# Editing an antibody Fv against a coral Cx9C protein

The target was the mitochondrial Cx9C motif-containing protein 4 from Scleractinia.

Target sequence: MSGSKRLPCQKEACAIQKCLQEYSYQEDRCQDVIEAMKKCCFRNSAINTDLCLGFKKEFEQWKVANSEK

Starting Fv, numbered sequentially along each chain: VH: EVQLLESGGGLVQPGGSLRLSCAASGFTFVFIKMSWVRQAPGKGLELVSDIISLFLSYATYYSDSVKDRFTISRDDSKNTLYLQMNSLRAEDTAVYYCTVRSKKGGLYWGQGTLVTVSS VL: DIQLTQSPSSLSASVGDRVTITCRASQSVYKNGYNYVHWYQQKPGKAPKLLIYRASNLESGVPSRFSGSGSGTDFTLTISSLQPEDFATYYCQHNLALHFTFGGGTKVEIK

A model of the two together, with the target as the first chain:
Amino acid sequence: MSGSKRLPCQKEACAIQKCLQEYSYQEDRCQDVIEAMKKCCFRNSAINTDLCLGFKKEFEQWKVANSEK
Amino acid sequence: EVQLLESGGGLVQPGGSLRLSCAASGFTFVFIKMSWVRQAPGKGLELVSDIISLFLSYATYYSDSVKDRFTISRDDSKNTLYLQMNSLRAEDTAVYYCTVRSKKGGLYWGQGTLVTVSS
Amino acid sequence: DIQLTQSPSSLSASVGDRVTITCRASQSVYKNGYNYVHWYQQKPGKAPKLLIYRASNLESGVPSRFSGSGSGTDFTLTISSLQPEDFATYYCQHNLALHFTFGGGTKVEIK
């Protein structure tokens, strides 16, 4: 049962950490995992959690752009 | 488009303190290493300090010339980078630039804020 | 730390001349398919502006007379036909490691 509880987007955050370590901290080489983290945080269930707090302004902009759905 | 706006520069006596701010927009701030670069009058470019993202626990770097006197920090909720400068010396006189790494690896620059340390 | 040596430190040239500036790194800046050297133009009183990223790629909006070449430790910025607005100081930069460094700069003066 260990590991049954996980913060929202924790898997995506760990993937970013691994990518940054592999590519000598070059964010430009980690764009796919960065986009995956952003997509994970762009959900009402995740956006107010600790890992996603830095995305709140961008999420509001994203919601406006996607209100046409 | 990336926008970086520095503020907080000014004239200060040796031994004094200043706090610089950089308001950032046009990119996802939380992922990106942020840096301060300075240029003394008539001189070249010098990296002052870096702070990396939350995803590497906000690890910091300081050049030897400012270590133990300057403190870099960031507030990801405000998209703002800070530099607390203490025990200022005449040789700290420079234009201070906020910089960010683009998705392609190069730096984008703010317009800079002048810090003058003189008696 | 990776140190960058630019040469020359200054030069004078005429409009229309081909200008070449070099940047040598103390260690390779090549990793995982990319050379992590970038070039900047700085005009007096202005912030530096990105010209070339990852050794050879032209930044959007930069005139095609600018080009970059090189790999590993040796890099070149070329201006194929110097224009009056190209009066500036040019810097190379690497950002492969956790922190980055700049070359000493090359001041280009137009006769």

Structures and outcomes alike came from computer prediction, with nothing measured in a laboratory.

## 1. Heavy-chain p.Phe31Met

Heavy-chain Phe31, in CDR-H1, rested against target Ile16, Ile34, Met37 and Phe55. With methionine there, predicted affinity was essentially unchanged, and the starting design remained the incumbent. Methionine reached the same residues, suggesting that this hydrophobic patch did not require an aromatic partner here.

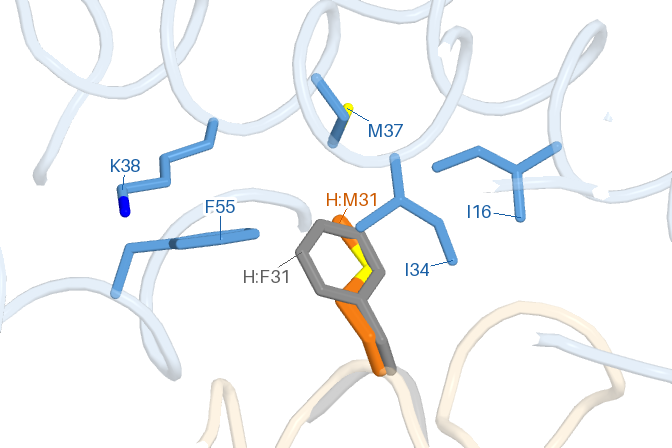
Heavy-chain p.Phe31Met beside target Ile16, Ile34, Met37 and Phe55, with the old side chain gray, the new one orange and target residues blue. Each close-up shows one of several predicted models, with close polar atoms joined by dashes; only those that persist from model to model count as bonds in the text.

## 2. Heavy-chain p.Leu54Ala and light-chain p.Leu96His

Heavy-chain Leu54, in CDR-H2, touched target Leu51, while the backbone of light-chain Leu96, in CDR-L3, hydrogen-bonded to target Gln26. The mutant ranked worse and was dropped. Its binding geometry could not be predicted reliably, so neither lost hydrophobic packing nor a disturbed CDR-L3 could be singled out.

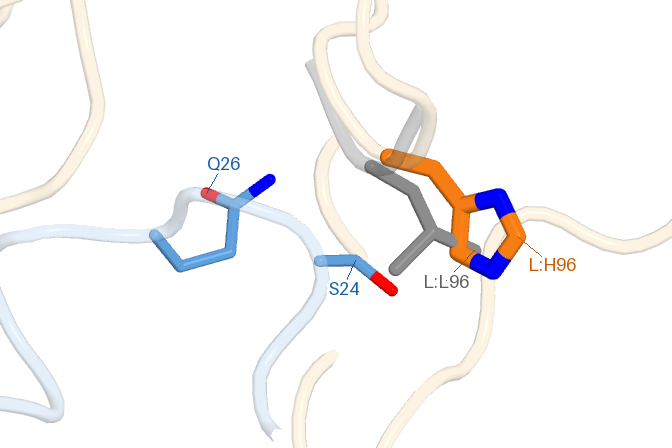
Light-chain p.Leu96His with target Ser24 and Gln26.

## 3. Heavy-chain p.Val30Leu and light-chain p.Asn32Gln

Heavy-chain Val30, in CDR-H1, lay against target Gly54 and Phe55. Light-chain Asn32, in CDR-L1, touched target Tyr23 and made a backbone hydrogen bond to target Arg29. The ranking hardly moved, and the incumbent stayed. Both longer side chains preserved these contacts, probably because their chemistry was similar, although heavy-chain Lys103 lost touch with target Gln31.

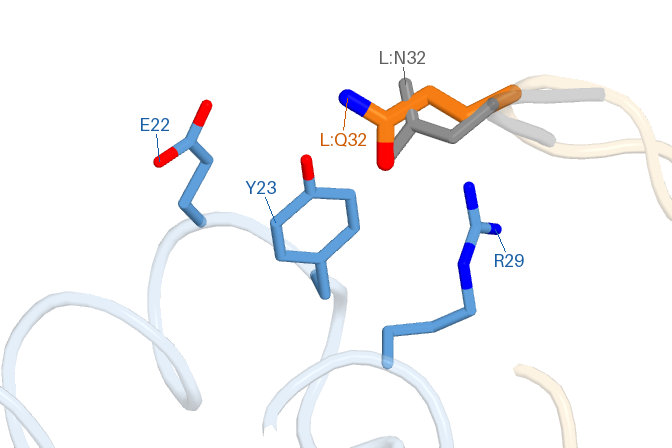
Light-chain p.Asn32Gln near target Glu22, Tyr23 and Arg29.

## 4. Light-chain p.Asn32His and p.Ala97Gly

Light-chain Asn32 met target Tyr23 and Arg29, whereas light-chain Ala97, in CDR-L3, only grazed target Ser24 and Gln26. Predicted affinity increased, making this mutant the incumbent. Histidine kept the asparagine's contacts, glycine formed a backbone-to-backbone hydrogen bond with target Ser24, and heavy-chain Phe31 gained target Lys38. Glycine's flexibility may have allowed the new bond, but neither edit was tested alone.

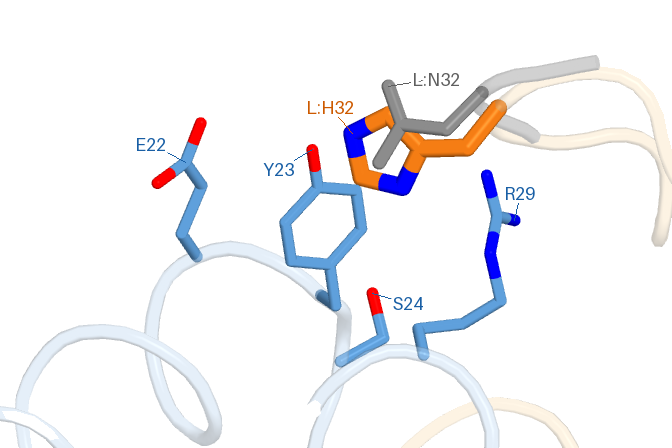
Light-chain p.Asn32His among target Glu22, Tyr23, Ser24 and Arg29.

## 5. Heavy-chain p.Phe55Asp

Heavy-chain Phe55, in CDR-H2, nestled against target Ala13, Ile16, Met37 and Phe55. Aspartate decreased predicted affinity and was rejected. It touched only target Met1, and neighboring heavy-chain Leu56 traded target Leu20 and Tyr25 for Leu7 and Leu51. A short, charged side chain apparently could not replace a large ring on this nonpolar surface.

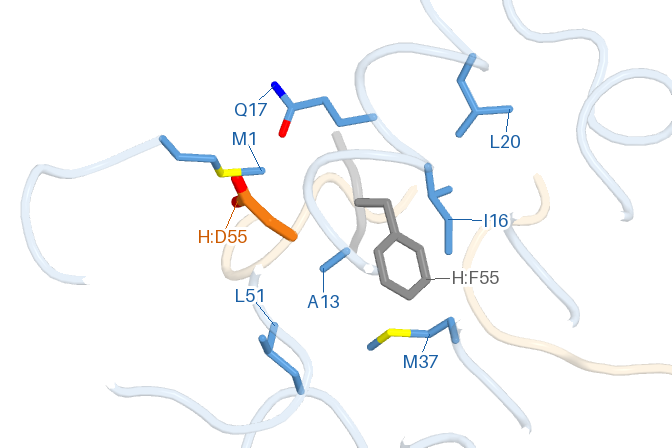
Heavy-chain p.Phe55Asp with target Met1, Ala13, Ile16, Leu20 and Met37.

## 6. Heavy-chain p.Ile52Met

Heavy-chain Ile52, in CDR-H2, had no persistent contact with the target. The methionine mutant ranked better and became the incumbent. Methionine made no lasting contact either, so the contacts left the gain unexplained.

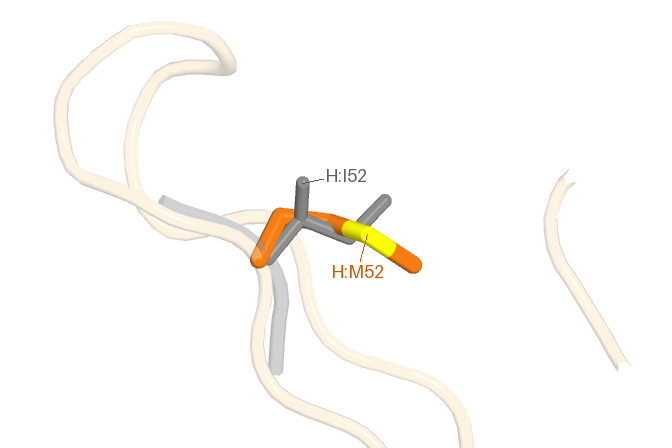
Heavy-chain p.Ile52Met, with no target residue near enough to draw.

## 7. Heavy-chain p.Phe31His

Heavy-chain Phe31 now touched target Ile16, Ile34, Met37, Lys38 and Phe55. Predicted affinity decreased with histidine, and the edit was discarded. Only the contact with target Ile34 survived. Since methionine had been tolerated, the ring's polarity was the likely problem.

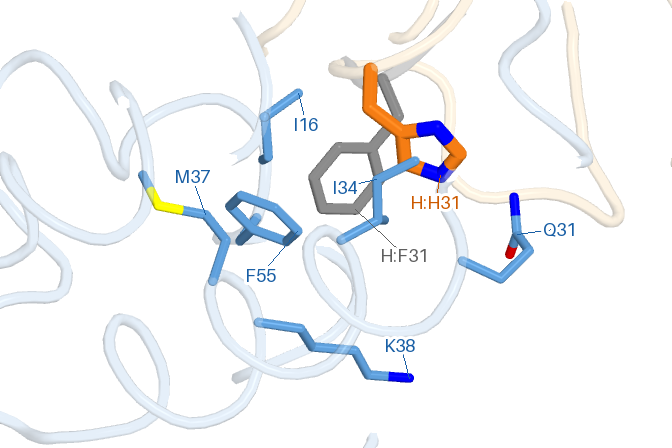
Heavy-chain p.Phe31His facing target Ile16, Ile34, Met37, Lys38 and Phe55.

## 8. Heavy-chain p.Phe55Leu

In the incumbent, heavy-chain Phe55 covered target Ala13, Ile16 and Met37. The leucine mutant ranked far worse and was set aside. No dependable arrangement of the complex emerged. Hydrophobicity alone seemed insufficient here, and the ring's size or flat shape probably mattered.

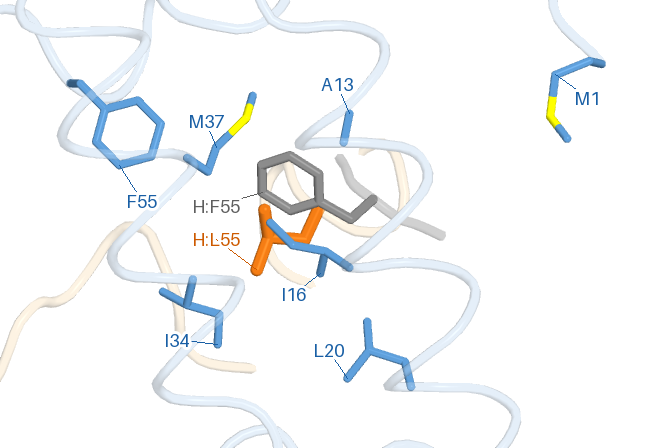
Heavy-chain p.Phe55Leu with target Ala13, Ile16, Met37 and Phe55.

## 9. Light-chain p.Tyr36Met

Light-chain Tyr36, in CDR-L1, leaned on target Gln26 and hydrogen-bonded to target Arg29. The edit lowered predicted affinity, so tyrosine stayed. Methionine still touched Gln26 but lost the bond to Arg29. Light-chain Tyr34 also lost Arg29, while heavy-chain Lys33 and Arg101 lost hydrogen bonds to target Glu27 and Gln26, respectively. The tyrosine may therefore have steadied a polar network spanning both chains.

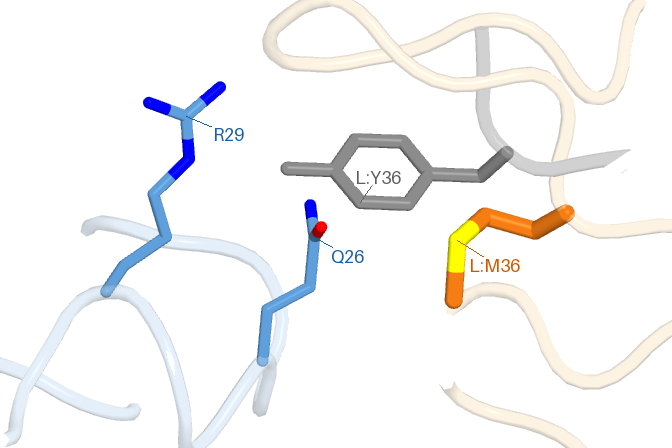
Light-chain p.Tyr36Met beside target Gln26 and Arg29.

## 10. Heavy-chain p.Ile32Lys

Heavy-chain Ile32, in CDR-H1, sat against target Glu27. Lysine increased predicted affinity and was carried forward. It formed a salt bridge with the glutamate, and pairing that negative charge was plausibly more favorable than placing a hydrocarbon beside it.

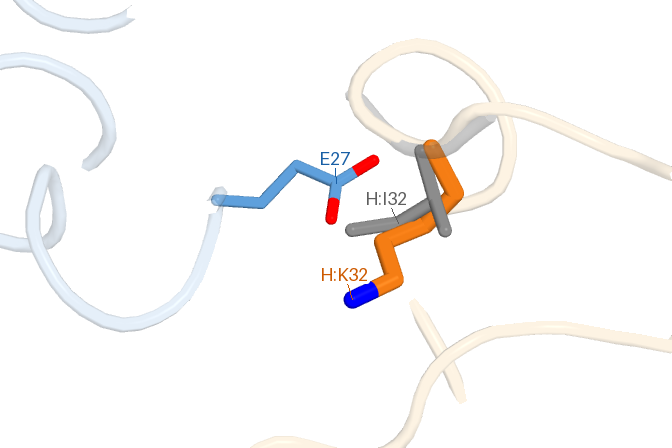
Heavy-chain p.Ile32Lys with target Glu27.

## 11. Heavy-chain p.Phe31Leu and p.Ser57Asn

Heavy-chain Phe31 spanned target Ile16, Ile34, Met37, Lys38 and Phe55, while heavy-chain Ser57, in CDR-H2, had no regular target partner. Together the edits ranked better, giving a new incumbent. Leucine retained only target Ile34 and Phe55, and asparagine brushed target Met1 and Gln17. Leucine preserved the site's nonpolar character, but the contacts did not explain the gain, and neither edit could be credited alone.

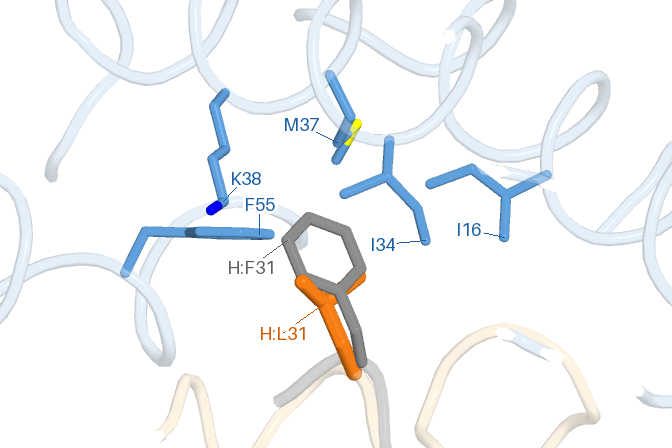
Heavy-chain p.Phe31Leu with target Ile16, Ile34, Met37, Lys38 and Phe55.

## 12. Heavy-chain p.Leu31Asn and light-chain p.Tyr36Phe

Heavy-chain Leu31 touched target Ile34 and Phe55, and light-chain Tyr36 engaged target Gln26 and Arg29. Predicted affinity decreased sharply, and the incumbent stood. Asparagine merely skimmed target Glu27, Ile34 and Phe55. Phenylalanine kept Gln26 but, lacking a hydroxyl, lost the bond to Arg29. Light-chain His32 also switched a hydrogen bond from the backbone of target Glu22 to target Ser24. Both edits echoed earlier losses at these positions, so either or both could have been responsible.

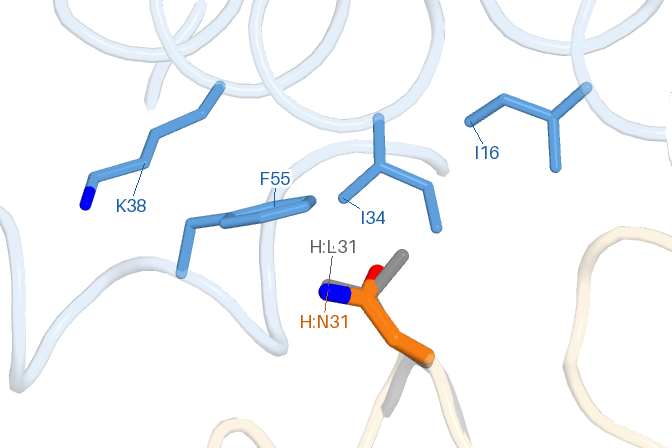
Heavy-chain p.Leu31Asn near target Ile16, Ile34, Lys38 and Phe55.

## 13. Heavy-chain p.Phe55Asp

Aspartate was tried again at heavy-chain Phe55, which contacted target Ala13, Ile16, Met37 and Phe55 in the current incumbent. This time the mutant ranked far worse, and it was not kept. The complex could not be modelled with confidence. The intervening gains evidently did not compensate for losing the ring.

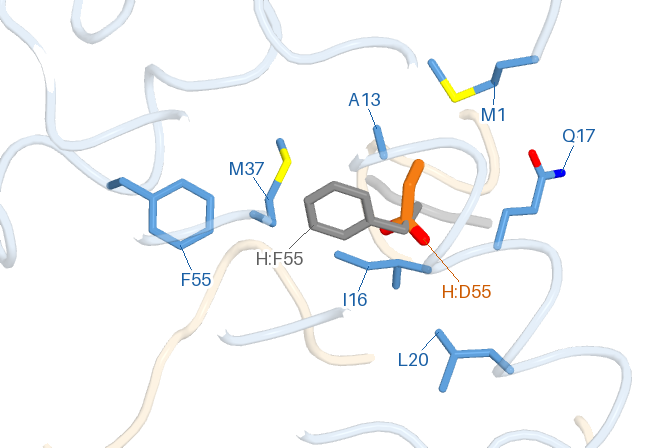
Heavy-chain p.Phe55Asp with target Ala13, Ile16, Met37 and Phe55.

## 14. Heavy-chain p.Lys33Arg

Heavy-chain Lys33, in CDR-H1, hydrogen-bonded through its backbone to target Glu27. Arginine left predicted affinity about level and was not adopted. It made only glancing contact with target Tyr25 and Glu27. The salt bridge from heavy-chain Arg101 to Glu27 and the bond from light-chain Tyr36 to target Arg29 disappeared, while light-chain His32 gained a bond to target Ser24. The contacts did not explain why these losses cost so little.

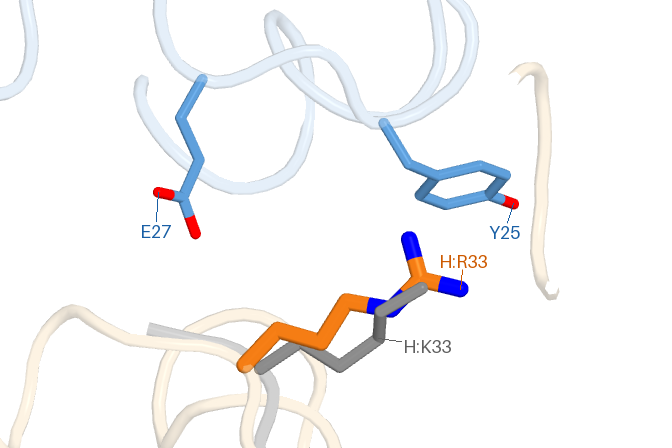
Heavy-chain p.Lys33Arg beside target Tyr25 and Glu27.

## 15. Heavy-chain p.Phe55Val and light-chain p.Tyr34Phe

Heavy-chain Phe55 lay on target Ala13, Ile16, Met37 and Phe55, and light-chain Tyr34, in CDR-L1, rested against target Arg29. The pair ranked worse than the incumbent and was abandoned. Light-chain Phe34 kept its contact, but valine reached only Ala13 and Ile16. Heavy-chain Leu31 lost target Ile34, and heavy-chain Lys33 and Arg101 lost their bonds to target Glu27, despite new light-chain hydrogen bonds to target Ser24. Valine's small size was the likelier cause, although it was not tested separately.

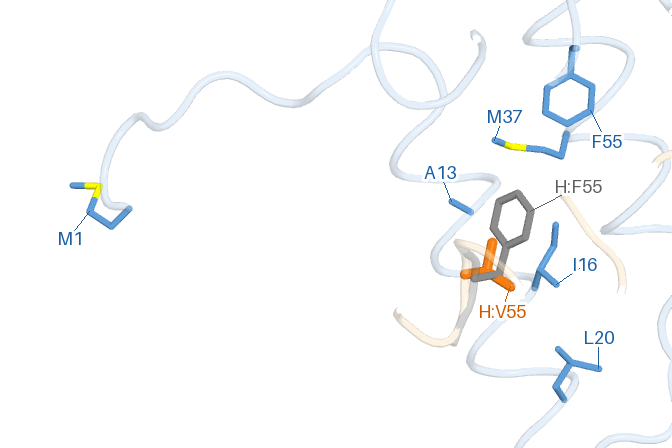
Heavy-chain p.Phe55Val with target Ala13, Ile16, Met37 and Phe55.

## The final design and what the predictions favored

Mutant 11 was the best overall and ranked far better than the start, with a confidently predicted interface. It carried heavy-chain p.Phe31Leu, p.Ile32Lys, p.Ile52Met and p.Ser57Asn, and light-chain p.Asn32His and p.Ala97Gly.

Final sequence: VH: EVQLLESGGGLVQPGGSLRLSCAASGFTFVLKKMSWVRQAPGKGLELVSDIMSLFLNYATYYSDSVKDRFTISRDDSKNTLYLQMNSLRAEDTAVYYCTVRSKKGGLYWGQGTLVTVSS VL: DIQLTQSPSSLSASVGDRVTITCRASQSVYKHGYNYVHWYQQKPGKAPKLLIYRASNLESGVPSRFSGSGSGTDFTLTISSLQPEDFATYYCQHNLGLHFTFGGGTKVEIK

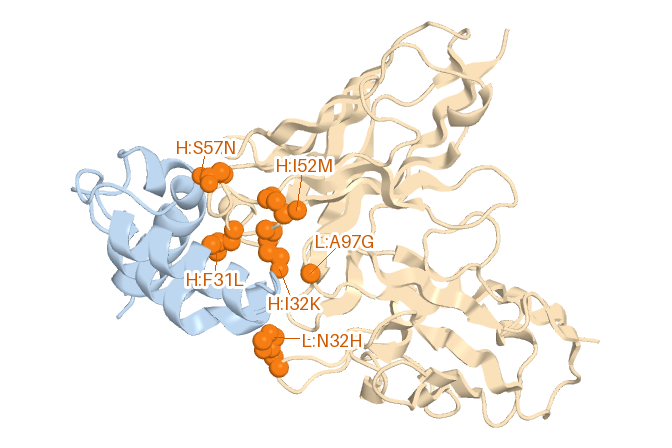
The whole final complex, with the target pale blue, the binder pale orange and side chains differing from the start as orange spheres.

On the target's hydrophobic helical surface, the predictions favored phenylalanine at heavy-chain 55, against target Ala13, Ile16, Met37 and Phe55. Heavy-chain 31 suited a nonpolar residue, whether phenylalanine, methionine or leucine. Heavy-chain Val30, Leu54 and Leu56 extended this packing, and heavy-chain Thr28 hydrogen-bonded to target Glu58.

Along the target's polar stretch from Glu22 to Arg29, they favored positive charge at heavy-chain 32, joining heavy-chain Arg101 at target Glu27, and tyrosine at light-chain 36 for target Gln26 and Arg29. Light-chain His32 and Gly97 were favored as a pair, and heavy-chain Met52 helped without direct contact. The changes to avoid were smaller or charged residues at heavy-chain 55, polar residues at heavy-chain 31, and replacement of light-chain Tyr36.